# Reshaping a nanobody against a helical antidote protein

A helical surface that mixes greasy and charged side chains poses a double problem: a binder must cover the nonpolar patch closely while offering partners to the charges around it. The target here was such a protein, a putative addiction module antidote protein from Sutterellaceae, and the binder was a nanobody (VHH).

Target sequence: MQESAQAIQEQASDSAPSEALESEGASRLYLAACFFEDKGDGRLIKQALNKIAKAKGISGVARASGLTRAGLYKALSDEGDPKLSTVLAIMKALDLTR

Starting nanobody: QVQLQESGGGLVQAGGSLRLSCAASGSIGSIDIMGWYRQAPGKQRELVAAIILRRFPDYANSVKGRFTISRDNAANTVYLQMNSLKPEDTAVYYCNVVVDRGDVGLRSYWGQGTQVTVSS

Backbone model:
């Protein structure tokens, strides 16, 4: 039933305070846990940033971090090896450096 | 669509205990965080405890040693065991789950809240 997305919206509106979009505190907790789990190759960090960026909106995050949409996807892909400056720009665009 | 069913609140004397539970149901993908927040009148909502990635508990400093969070992954249920309750623990407690929704990323869902009142 294609209307499941609208049903999800309706049930999220029954929740007490926040919308079903991004959670302000959850992203920081999630990223912190991924730093503890990561084996040092950054794979879990890239996955975490990708999930958070999707939640905030890829187009806006790309613009705020100085990347194209394709550039953002490539940087956070399994094969991506972004420079530290790129990672920090993405984290700043996600409001994760404060 | 995610539904959260909270239970276990109520009135208790200082020094007493309560156990909160929250069951998540519906179109549930991977639940990456389950936890509890609370809000007292005139105060901001604050994190009480959360389990991150199904195994990393995090606690507010004010509840460490008194509260224990646990999770039944098969039942998609989170529990908060609250011991040595103090009047300052009086608040509405909200269940929160964070779900990975694939193409839309992480989504946060909140329960309706359950009142915890600790009398002196």

Numbering runs sequentially along each chain rather than following an antibody scheme. All structures and binding outcomes were estimated by computation, and none was measured.

In the starting model, binder I33, I52, L53, F56, D58 and L106 covered a patch formed by target L29, Y30 and A33. Binder D32 and D100 made salt bridges with target K51, and binder R55 made one with target E37. Each trial modified the reference, meaning the best design so far, and was compared with it.

## Trial 1: L to I at position 53, D to Y at 100, Y to F at 109

Predicted affinity fell, and the variant could not be docked with confidence. In the reference, CDR2 residue L53 lay against target Y30 and A33, while CDR3 residue D100 paired with target K51. Isoleucine branches closer to the backbone and tyrosine lacks a charge, so either could have disturbed the fit. Binder Y109 had no consistent contact to lose.

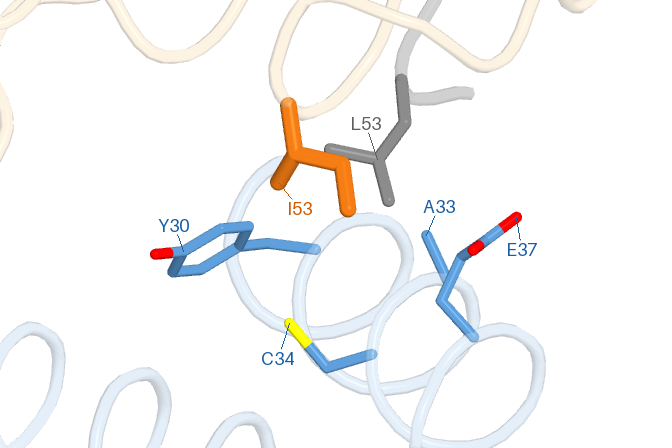
L to I at position 53 near target Y30, A33, C34 and E37, with the old side chain gray, the new orange and target residues blue. Throughout, dashed lines are the polar contacts of just the one model drawn; a bond that most other predictions lack is treated as absent in the text.

## Trial 2: I to L at position 52, F to N at 56, V to D at 104

This variant was expected to be a weaker binder, and its placement was uncertain. Binder I52 had covered target L29, Y30 and A33, and F56 had rested on target A33 and E37. Small, polar asparagine probably could not replace that ring, although the other substitutions may have contributed.

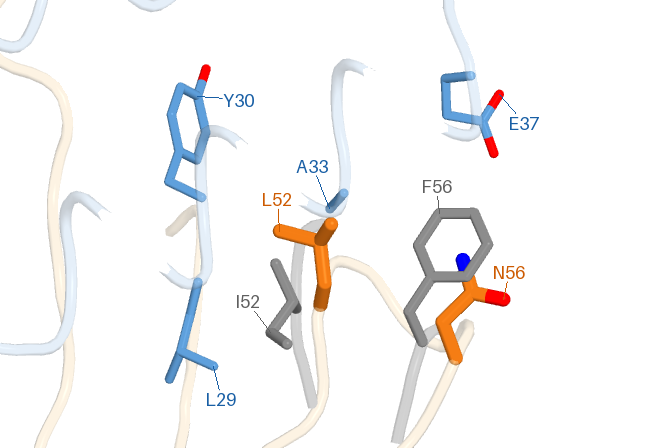
I to L at position 52 and F to N at 56, overlaid on the reference pose near target L29, Y30, A33 and E37.

## Trial 3: V to D at position 104, S to L at 108, Y to F at 109

Predicted binding was weaker, again without a reliable pose. Binder V104 had only grazed target K54 and A55, and S108 had brushed target S18 through L21. Such marginal contacts did not explain the loss.

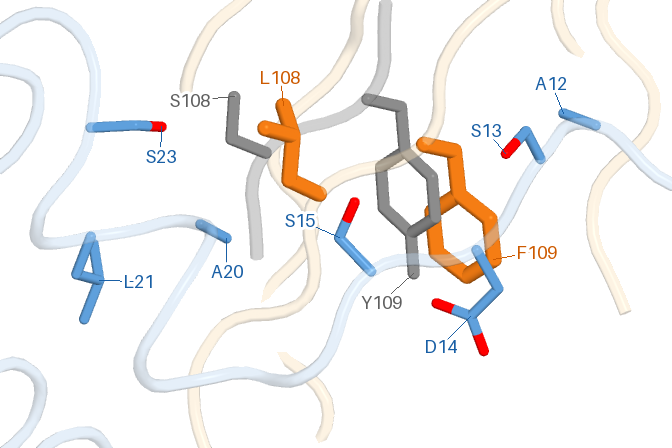
S to L at position 108 and Y to F at 109, with target A12 to S15, A20, L21 and S23.

## Trial 4: L to Y at position 53, R to N at 55, G to S at 102

The design was inferior by the score and had no dependable binding arrangement. Asparagine removed the charge that binder R55 had offered target E37, while tyrosine put a larger ring where L53 had met target Y30 and A33. Both were plausible costs.

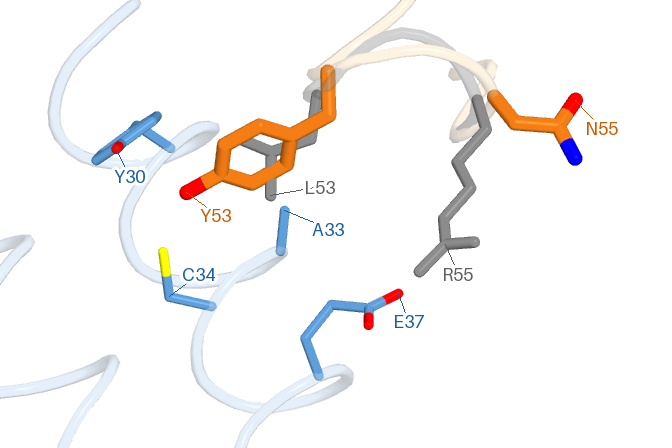
L to Y at position 53 and R to N at 55, overlaid on the reference pose near target Y30, A33, C34 and E37.

## Trial 5: F to N at position 56, S to I at 108

Predicted affinity dropped, leaving the pose unresolved. As in trial 2, the ring over target A33 and E37 was gone. That shared loss suggested that binder position 56 mattered, though neither trial isolated it.

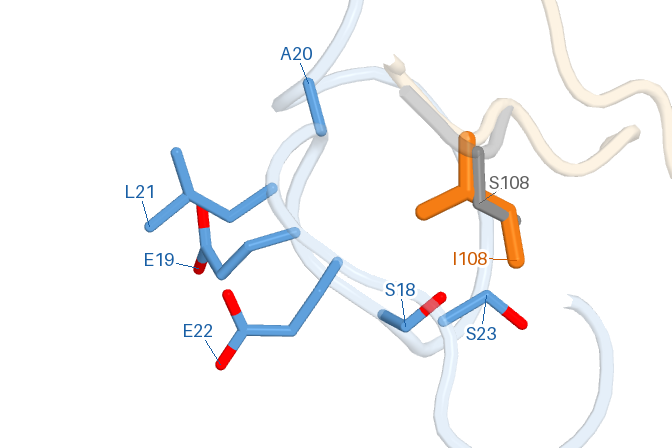
S to I at position 108, overlaid on the reference pose beside target S18 through S23.

## Trial 6: R to W at position 55, D to Y at 100, Y to D at 109

Weaker binding was predicted, with no trustworthy model of the complex. Aromatic rings replaced the binder charges that had paired with target E37 and K51, and their added bulk apparently did not compensate.

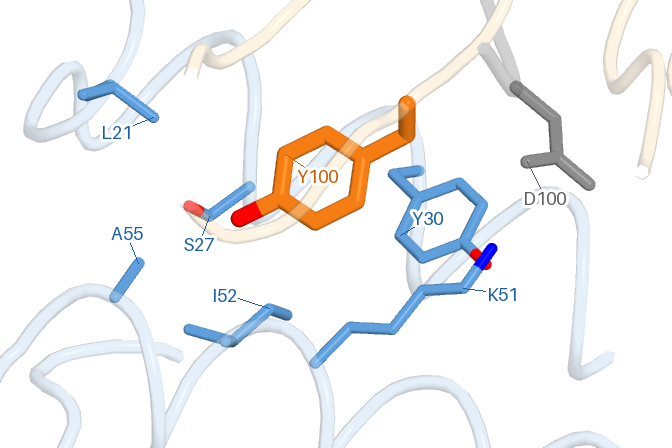
D to Y at position 100, with target L21, S27, Y30, K51, I52 and A55.

## Trial 7: R to V at position 101, D to E at 103, R to Q at 107

Predicted affinity was essentially unchanged, so the starting design remained the reference. Binder position 101 still lacked a steady contact, and 103 still grazed target K54. Binder R107 had packed against target A20, whereas Q107 only brushed A55. As the pose moved, binder L106 gained a backbone hydrogen bond with target K51, perhaps offsetting the lost packing.

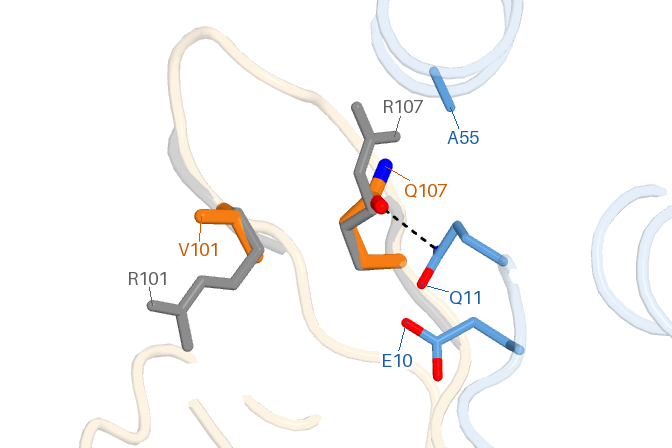
R to Q at position 107 and R to V at 101, with the old binder overlaid on the new pose and target E10, Q11 and A55.

## Trial 8: F to Y at position 56, D to E at 103, V to K at 104

Predicted affinity rose, and all three substitutions entered the reference. Binder Y56 kept the packing on target A33 and E37, reached F36 and formed a hydrogen bond to E37. Tyrosine suits such a boundary because it adds a polar hydroxyl while preserving the ring. Binder E103 and K104 remained peripheral, making Y56 the likeliest contributor, although the pose also shifted.

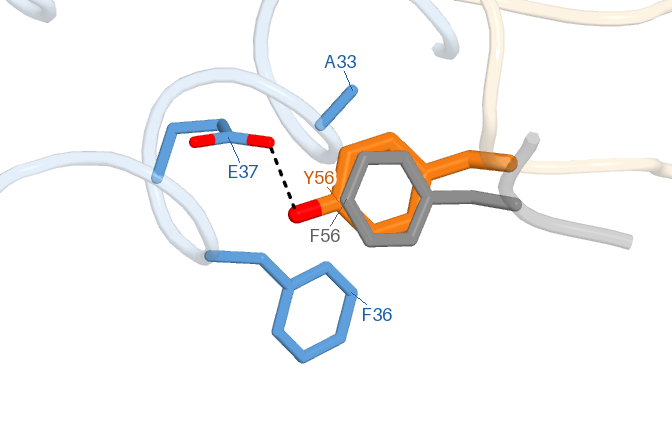
F to Y at position 56 beside target A33, F36 and E37.

## Trial 9: D to E at position 32, R to K at 55

Predicted binding was much stronger, and this pair was carried forward. In CDR1, E32 retained the packing on target Y30 and the salt bridge with K51. In CDR2, K55 retained the bridge with target E37. The unchanged partners did not explain so large a gain, but the altered side-chain shapes may have let the charges meet more comfortably in the adjusted pose.

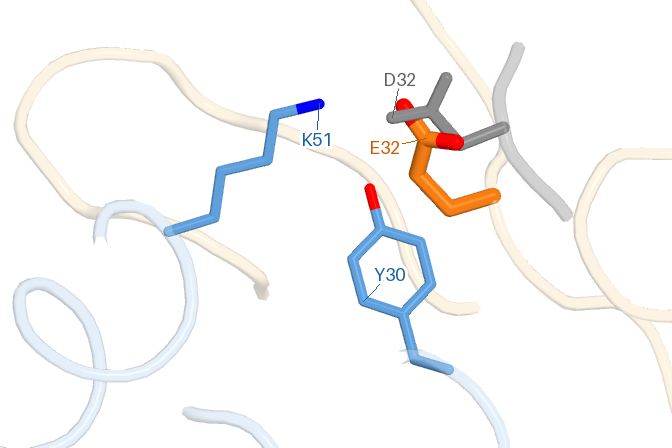
D to E at position 32 beside target Y30 and K51.

## Trial 10: Y to R at position 56, V to L at 98, G to T at 102

Predicted affinity fell sharply. Binder R56 held none of the tyrosine's contacts, despite carrying a charge opposite to target E37. Binder L98 newly reached target A26 and Y30, and T102 made a backbone hydrogen bond to target K54. But the binder moved, separating its I52 from target Y30 and its D58 from target L29. The new contacts seemed a poor trade for the CDR2 packing.

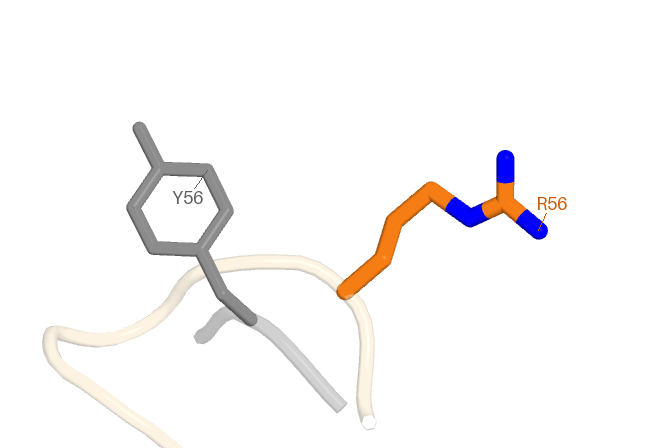
Y to R at position 56, with the old binder overlaid on the new pose and no target residue near enough to draw.

## Trial 11: L to P at position 53, V to L at 98

The variant was far inferior by the score. Binder L53 had covered target Y30, A33 and C34, but proline, which also constrains the backbone, merely skimmed E37. The pose shifted, and the salt bridges from binder E32 and K55 broke. As in trial 10, binder L98 reached target Y30 while binder I52 lost it, suggesting that the larger side chain displaced existing packing.

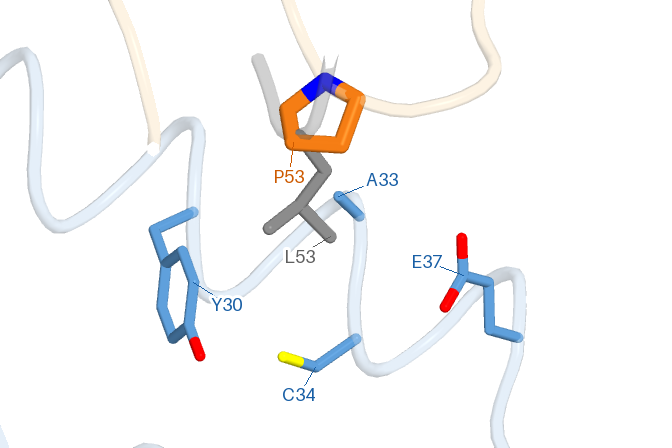
L to P at position 53 near target Y30, A33, C34 and E37.

## Trial 12: R to E at position 101, R to Q at 107, S to H at 108

This design was expected to be a stronger binder and became the reference. The substituted residues themselves touched little: Q107 gave up the arginine's packing on target E19, H108 grazed target E22, S23 and A26, and E101 made no steady contact. In the shifted pose, however, binder framework residues Y37 and R45 packed against target E22, with R45 forming a salt bridge. The benefit was therefore probably indirect.

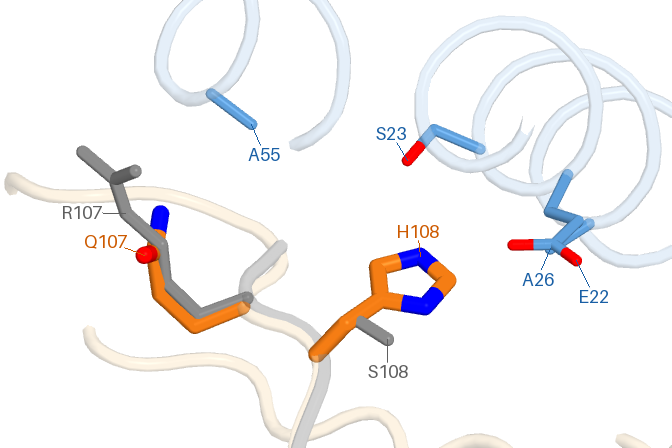
S to H at position 108 and R to Q at 107, with the old binder overlaid on the new pose and target E22, S23, A26 and A55.

## Trial 13: K to Q at position 55, G to D at 102, L to R at 106

Predicted binding was far weaker, and no convincing pose emerged. Glutamine removed the charge facing target E37. Binder L106 had packed against target Y30 and K51, so arginine there risked repelling the lysine. Binder G102, by now hydrogen-bonded through its backbone to target K54, also lost its flexibility. Any of these could have contributed.

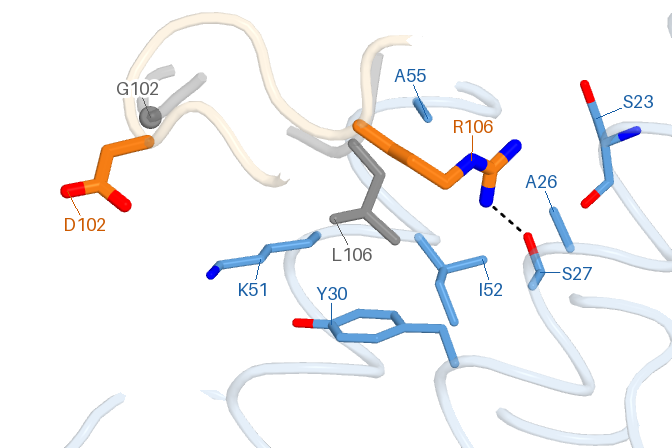
L to R at position 106 and G to D at 102, with target S23, A26, S27, Y30, K51, I52 and A55.

## Trial 14: Y to H at position 56, D to T at 58, Q to E at 107

Predicted affinity declined. Binder H56 preserved the tyrosine's partners and its hydrogen bond to target E37, and T58 still lay against target L29. Binder E107 lost only a faint touch on target A55. The contacts offered little explanation, though histidine's smaller ring may have packed less fully.

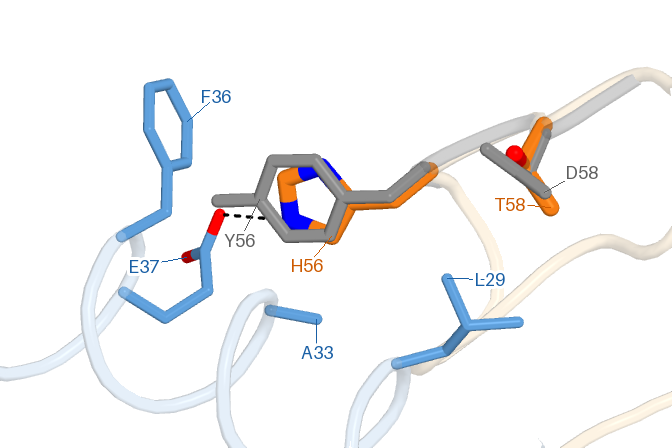
Y to H at position 56 and D to T at 58, with the old binder overlaid on the new pose and target L29, A33, F36 and E37.

## Trial 15: D to V at position 58, V to A at 99

Predicted binding stayed about level, and the reference was kept. Binder V58 touched target L29 more lightly than aspartate had, position 99 remained without a steady contact, and binder L53 gained packing on target E37. A greasier side chain beside the target's leucine thus brought no evident advantage.

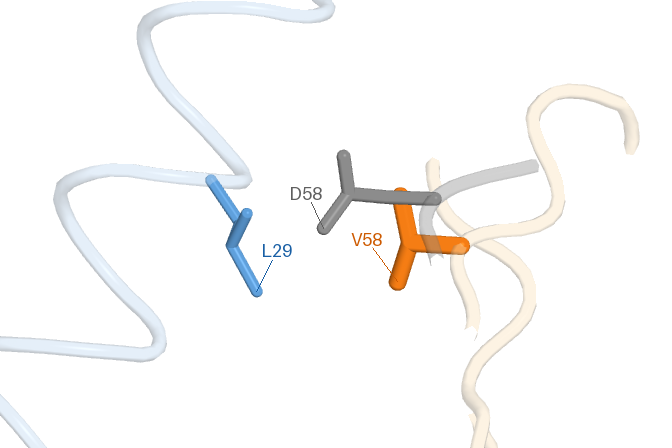
D to V at position 58 beside target L29.

## Trial 16: I to L at position 52, G to N at 102

Predicted affinity dropped steeply. Binder L52 kept target L29 and A33 but lost Y30, while binder K55 and D58 lost their packing on target E37 and L29, respectively. Binder N102 preserved the backbone hydrogen bond to target K54. Isoleucine's branching probably fitted this patch better, although a cost of replacing glycine could not be excluded.

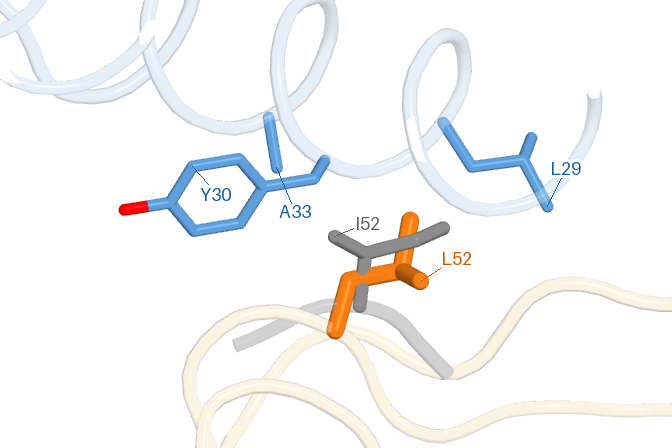
I to L at position 52 near target L29, Y30 and A33.

## What this target wants from a binder

The best design came from trial 12 and combined the substitutions of trials 8, 9 and 12. Its interface was confidently modelled, and its predicted binding was much stronger than that of the start.

Final nanobody: QVQLQESGGGLVQAGGSLRLSCAASGSIGSIEIMGWYRQAPGKQRELVAAIILRKYPDYANSVKGRFTISRDNAANTVYLQMNSLKPEDTAVYYCNVVVDEGEKGLQHYWGQGTQVTVSS

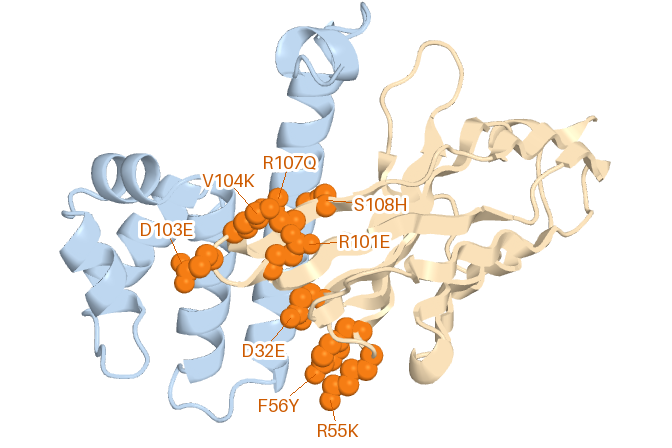
The final complex, with the target pale blue, the binder pale orange and side chains that differ from the start as orange spheres.

The predictions favored a closely fitted nonpolar core, with binder I52, L53 and L106 sharing target Y30, and tyrosine at binder position 56 spanning target A33, F36 and E37. Around it they favored complementary charges: binder E32 and D100 for target K51, binder K55 for target E37, and framework R45, supported by Y37 and W110, for target E22. Binder G102 and L106 added backbone hydrogen bonds to target K54 and K51.

The predictions disfavored variants that neutralized binder position 55 or 100, removed the ring at 56, reshaped 52 or 53, enlarged V98 or replaced G102. Because substitutions always came in groups, these preferences remain inferences rather than isolated effects.